The target is the Ig-like SoxY domain-containing protein of an unclassified Sulfuricurvum, or a domain of it: MNRRSFIKWVHALGALALINPSVLGHKLHAYEEAIEITFDDAFAEYLDGQKVEDGSKIMVLNIPDTPENGAVVPVEVTINHPMEAGNYIENITILTTKNKVNKAVSYDVSLASGMAYLMANVKMGQTQEVVILARTNSGKIYKASKSVQIALGGCG

The starting design is a 66-residue minibinder: DYIELQIKGMKFDEDTDELELELEDGSIVKISIYAFVDDVIEVFVNGKKRKIYFDYDENKIFIEED

Computed backbone of the complex, before any changes:
């Protein structure tokens, strides 16, 4: 089945019009000029002084050990945690550790979602860890990580 | 054919170079435009999995329902 057979086009009038498409397009093409965001800074900002707990027992990570293409690494997480009023995952964040910009995706999860789940394709320029963070509505923070091996070309 | 739009709002933060999407259930996805390619994201919205695609070359966003 063609995955695009059900795609709705978000009409370009919305946020793209508000952002000015030519400015956004320029930013997307010039990412080599990005301001560095280190893992340490992104991690410290996420924690905001809170303790981090081991999330490896509740997080199911589906990330290739050695992806075919380091420019497109699928990062999928499912968090086995209640999604109930007063006790739910309110944020999932994907950090890389050795990129220029290491805060890849931040997702504020709605209780109505029914599942604490996120998948995104992430660029990784070299062998590094990918770090998944999740925060509950009570402020508890869980962490899991996985090492991803990025193969360099043999004729180099 | 046409499936109702599921994005409530969209904005771009020029200080962080992040695209922010507000989805119909009030959830928010923030995406660094430097951190990934093909900008495909999957999340659950109102109990259903949704795929969101970004096309840099045409400056477009696509949404796929399961």
């Amino acid at each position: 089945m063609n995955r695009r057979s059900f795609i709705k086009w978000v009409h370009a009038l919305g946020a793209l019009a508000l952002i000015n498409p030519s400015v956004l397009g320029h930013k997307l093409h010039a990412y080599e000029e990005a301001i560095e965001i280190t893992f340490d800074d992104a991690f410290a900002e996420y924690l905001d002084g809170q303790k981090v707990e081991d999330g490896s027992k509740i997080m199911v990570l589906n990330i290739p050990d050695t992806p075919e293409n380091g420019a497109v690494v699928p990062v999928e997480v499912t968090i086995n945690h209640p999604m109930e009023a007063g006790n739910y995952i309110e944020n999932i964040t994907i950090l890389t550790t050795k990129n220029k910009v290491n805060k890849a995706v931040s997702y504020d999860v709605s209780l109505a979602s029914g599942m604490a789940y996120l998948m995104a394709n992430v660029k990784m320029g070299q062998t590094q860890e990918v770090v998944i963070l999740a925060r509950t509505n009570s402020g508890k923070i869980y962490k899991a990580s996985k090492s991803v091996q990025i193969a360099l070309g043999g004729c180099g | 054919d046409y499936i109702e739009l599921q994005i409530k709002g969209m904005k771009f933060d020029e200080d962080t170079d992040e695209l922010e999407l507000e989805l119909e259930d009030g959830s928010i996805v923030k995406i660094s435009i430097y951190a990934f390619v093909d900008d495909v994201i999957e999340v659950f919205v109102n109990g259903k999995k949704r795929k969101i695609y970004f096309d840099y070359d045409e400056n477009k966003i696509f949404i796929e329902e399961d």

The site centres on two target strands, which pair with the binder through backbone hydrogen bonds. Binder strand 3 runs along target Ala104, Ser106 and Asp108, and strand 4 along target Met119 and Asn121. Binder side chains cover target Tyr107, Met115 and Tyr117, while binder loops reach a helical region around target Lys27 and Tyr31. All structures and outcomes here are computed, and no binding has been measured.

## Variant 1

Ile63→Val, in binder strand 6, ranks about the same as the starting design, which remains the running best. The isoleucine has no consistent target contact, whereas the smaller valine, in a shifted pose, forms a backbone hydrogen bond to target Ser5. Binder Asp39 also meets target Asn121, but binder Phe12 leaves target Lys27, so gains and losses may cancel.

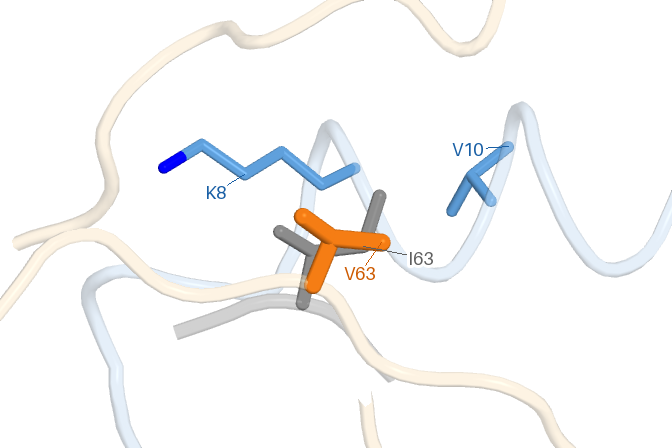
Ile63→Val near target Lys8 and Val10, with the old side chain gray, the new one orange and target residues blue. Here and below, any dashes link polar atoms that lie close in one sampled model; the text goes by what most predictions agree on, which may be fewer bonds.

## Variant 2

Asp25→Glu + Val29→Phe + Ser32→Asn gives a far better predicted binder and becomes the running best. In a loop, the longer Glu25 adds a side-chain hydrogen bond to target Ser110. On strand 3, Phe29 offers target Tyr107 a ring in place of valine, and Asn32 keeps the backbone pairing with target Ala104 while reaching Val101. The pose shifts, bringing binder Asp17 against target Ile35. All three mutations are carried forward, though none can be credited alone.

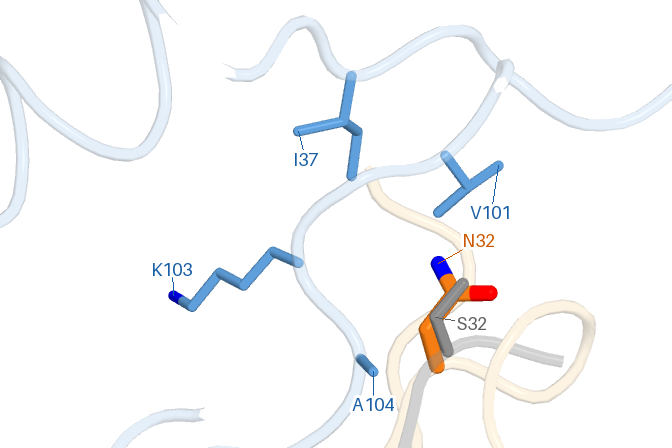
Ser32→Asn among target Ile37, Val101, Lys103 and Ala104.

## Variant 3

With Phe29→Tyr + Glu42→Ser + Phe62→Ile, the modelled interaction gets much weaker. Tyr29 still rests on target Tyr107, and position 62 has no lasting contact before or after. On strand 4, Glu42 lies across target Tyr117 and Met119 and hydrogen-bonds to the tyrosine, whereas the short serine keeps only the backbone pairing with Met119. That loss is a plausible cause, but it is not isolated.

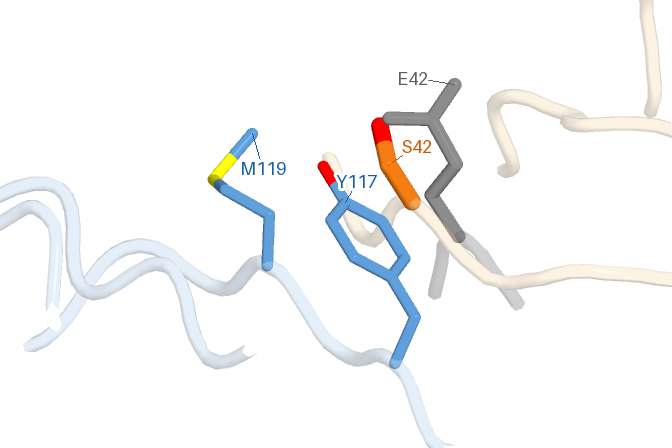
Glu42→Ser beside target Tyr117 and Met119.

## Variant 4

Asp17→Val, on binder strand 2, ranks far lower than the running best. Aspartate sits against target Ile35 and hydrogen-bonds to its backbone, which a valine side chain cannot do. Valine instead meets target Leu13 in an altered pose, and the salt bridge from binder Glu18 to target Lys103 disappears. Asp17 probably helps set the binder's orientation.

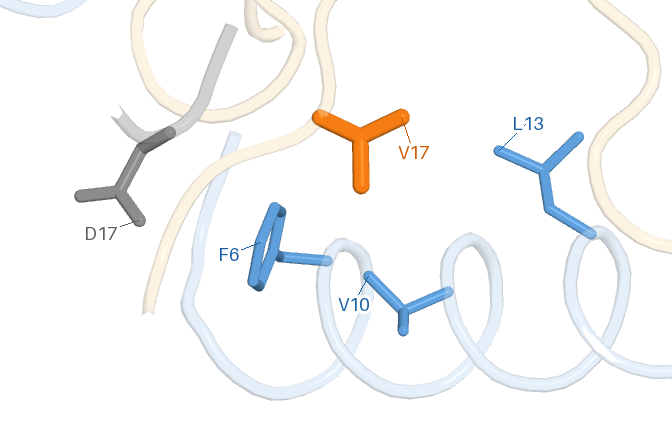
Asp17→Val near target Phe6, Val10 and Leu13, with the old binder laid onto the new pose.

## Variant 5

Asp15→Ser + Glu42→Arg + Phe54→Ser is a far poorer predicted binder and cannot be placed reliably on the target. Beforehand, loop residue Asp15 only grazes target Ile35, and Phe54 on strand 5 has no regular partner. Arginine might seem suited to nearby target Glu76, but no benefit emerges in this combination. Lost Glu42 contacts or a disturbed binder fold could be responsible.

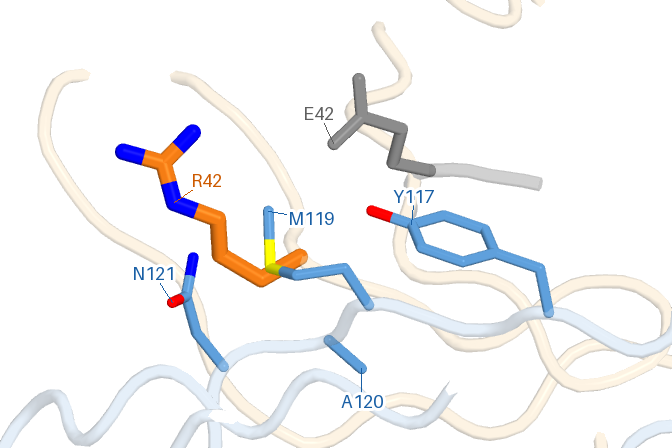
Glu42→Arg overlaid on the earlier pose, near target Tyr117, Met119 and Asn121.

## Variant 6

Val40→Pro weakens the modelled interaction greatly. Either residue, on binder strand 4, only skims target Met119, Ala120 and Asn121. Proline, however, lacks a backbone NH and may distort the strand. The pose moves, separating binder Asp17 from target Ile35 and binder Glu18 from target Lys103.

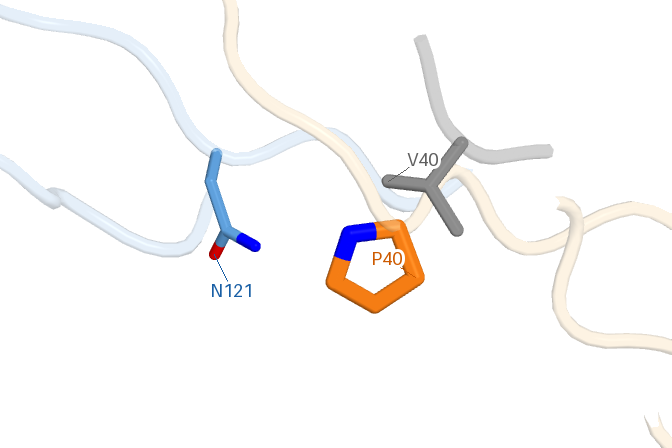
Val40→Pro beside target Asn121, with the old binder superposed on the new pose.

## Variant 7

Phe29→Leu + Tyr53→Phe + Asp57→Glu leaves the ranking essentially unchanged and is not kept. Leucine takes over the contact with target Tyr107, suggesting that position 29 need not be aromatic. Position 53 on strand 5 and position 57 in a loop make no persistent target contact in either form.

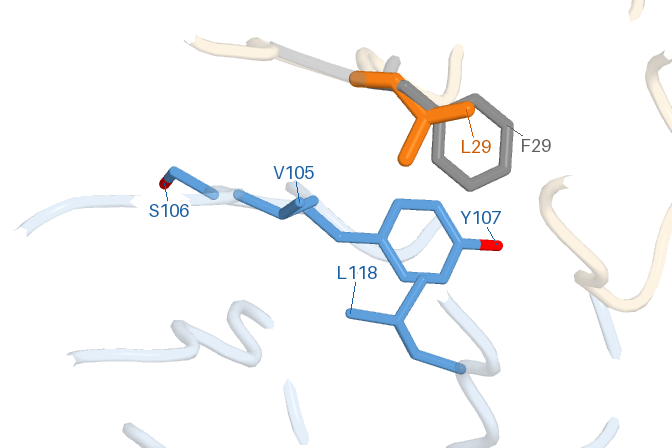
Phe29→Leu near target Val105, Ser106, Tyr107 and Leu118.

## Variant 8

Ile41→Lys ranks far lower, with no dependable binding pose. The isoleucine, on binder strand 4, only brushes target Leu118, Met119 and Ala120, so lost contacts explain little. A charge may be costly beside these nonpolar residues, or may upset the binder's own packing.

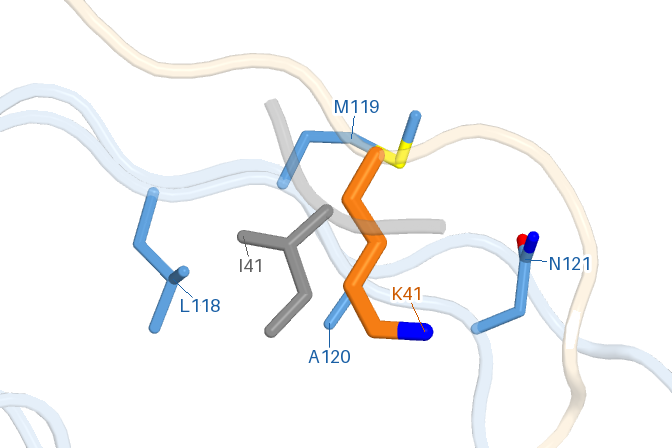
Ile41→Lys placed in the earlier pose, beside target Leu118, Met119 and Ala120.

## Variant 9

Asp17→Asn + Glu18→Trp + Glu42→Leu yields a much poorer predicted binder whose placement is uncertain. Each original acid has a polar partner on the target: the Ile35 backbone, Lys103 and Tyr117, respectively. Tryptophan cannot form the salt bridge, and leucine has no hydrogen-bonding side chain. These losses probably contribute, although their shares cannot be separated.

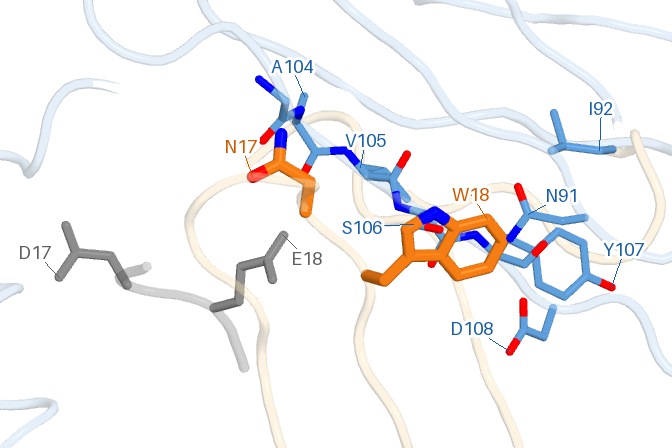
Asp17→Asn + Glu18→Trp overlaid on the earlier pose, near target Asn91, Ile92 and Lys103 through Asp108.

## Variant 10

Glu42→Gln makes the modelled interaction far weaker. Glutamine is similar in size and retains the contacts with target Met119, but loses both the packing and the hydrogen bond with Tyr117. As the pose shifts, binder Asp17 and Glu18 also lose their partners. Glutamate therefore seems specifically preferred here, despite the like charge of target Glu76.

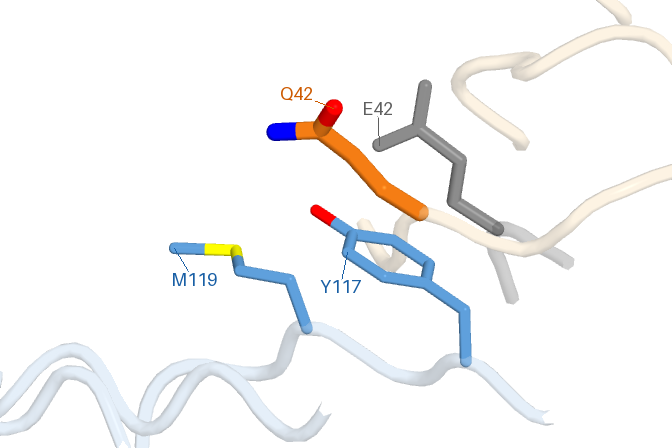
Glu42→Gln next to target Tyr117 and Met119.

## Variant 11

Phe44→Leu, on binder strand 4, ranks far lower. Leucine still contacts target Met115 and Tyr117, but the pose changes and binder Tyr34 leaves target His26. The local contacts do not explain so large a drop, though a broad, flat ring may cover this patch better than a branched chain.

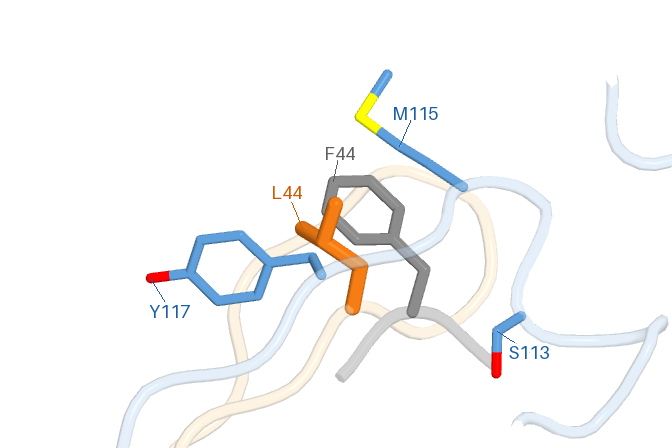
Phe44→Leu with target Ser113, Met115 and Tyr117.

## Variant 12

Phe36→Trp produces a poorer predicted binder. From its loop, phenylalanine nestles against target Val105 and Ala120, whereas tryptophan makes only glancing contact with these and Asn121 in a shifted pose. The larger ring may be too bulky to settle in the same space.

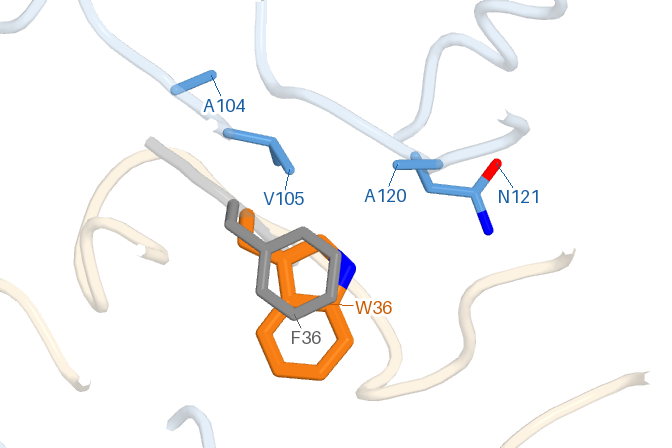
Phe36→Trp among target Ala104, Val105, Ala120 and Asn121.

## Variant 13

After Ile28→Thr, on binder strand 3, the ranking is about level, and the running best stands. Backbone pairing with target Asp108 persists, while the side chain exchanges packing against that aspartate for a hydrogen bond to it. The trade appears roughly even.

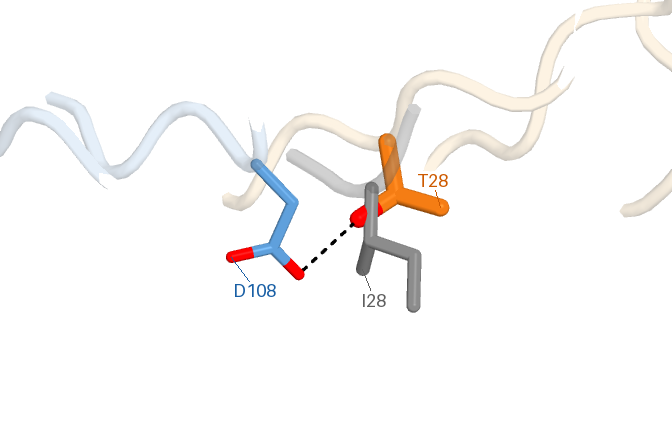
Ile28→Thr beside target Asp108.

## Variant 14

Asp15→Asn makes little difference to the modelled interaction and is not carried forward. Both loop residues lie at the fringe of target Ile35, so the charge seems dispensable. Binder Glu25 loses its side-chain hydrogen bond to target Ser110, as it does in variants 7 and 13, suggesting that this bond matters little.

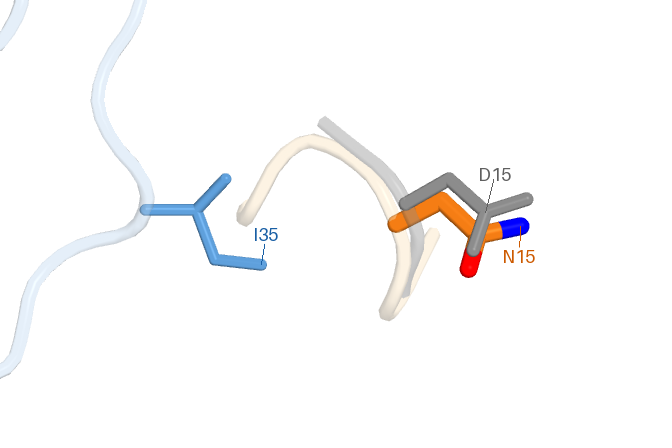
Asp15→Asn near target Ile35.

## Variant 15

Asn32→Leu ranks far lower, and no trustworthy pose emerges. On binder strand 3, asparagine lies against target Val101 and pairs with the backbone of Ala104. Leucine is similar in size but nonpolar. Since serine and asparagine both support the pairing, this position may need a compact polar side chain.

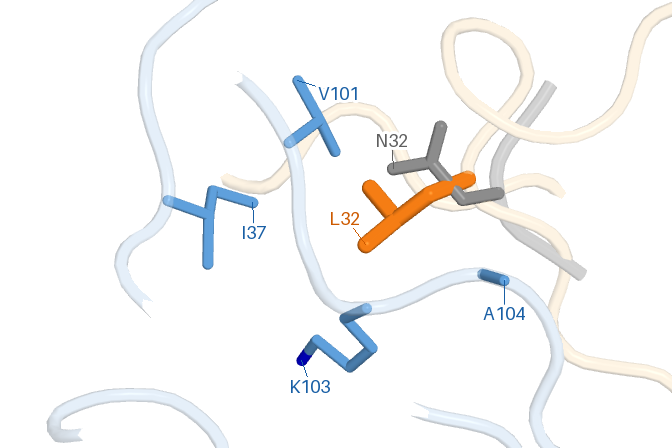
Asn32→Leu set into the earlier pose, among target Ile37, Val101, Lys103 and Ala104.

## Variant 16

With Ile28→Phe, the modelled interaction gets stronger, making this the running best. Like isoleucine, phenylalanine pairs with the backbone of target Asp108 and lies against that residue, so no new kind of contact at this position explains the gain. The ring may supply a broader packing surface than either isoleucine or threonine.

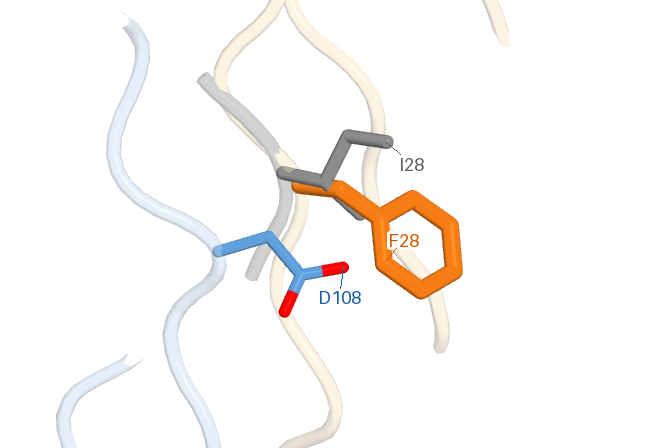
Ile28→Phe next to target Asp108.

## What this target wants

The best design overall carries Asp25→Glu + Ile28→Phe + Val29→Phe + Ser32→Asn. It ranks far higher than the start and has a confidently predicted interface.

Its sequence is: DYIELQIKGMKFDEDTDELELELEEGSFFKINIYAFVDDVIEVFVNGKKRKIYFDYDENKIFIEED

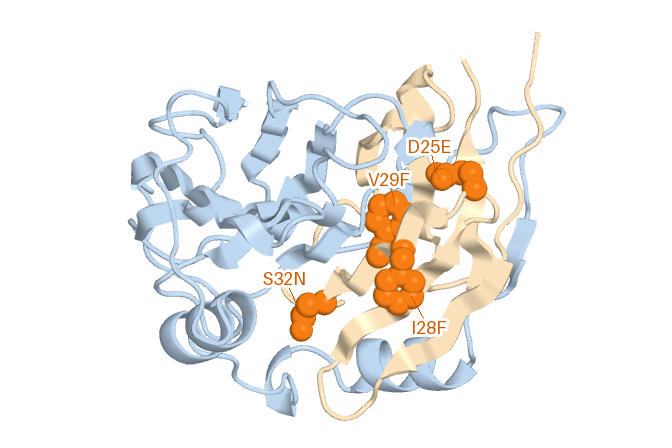
The whole final complex, with the target pale blue, the binder pale orange and side chains that differ from the start as orange spheres.

The predictions favor a binder that pairs with both target strands: binder positions 28, 30 and 32 with target Asp108, Ser106 and Ala104, and binder positions 35, 37 and 42 with target Lys123, Asn121 and Met119.

On that frame, they prefer phenylalanine at binder position 28 against target Asp108, at 36 against target Val105 and Ala120, and at 44 against target Met115 and Tyr117. Position 29, over target Tyr107, appears to accept phenylalanine or leucine. The favored polar residues are binder Asp17 at the backbone of target Ile35, Asn32 beside target Val101, and Glu42 across target Met119. The hydrogen bond from Glu42 to target Tyr117 is not evident in the final design, so it may not be the whole reason for that preference. The salt bridge from binder Glu18 to target Lys103 looks worth keeping, though no variant tests it alone.

The predictions disfavor valine at binder position 17, leucine at 32 or 44, tryptophan at 36, and even the conservative glutamine at 42. They also argue against proline at 40 and lysine at 41, where light contact with the target does not make a strand residue safe to replace.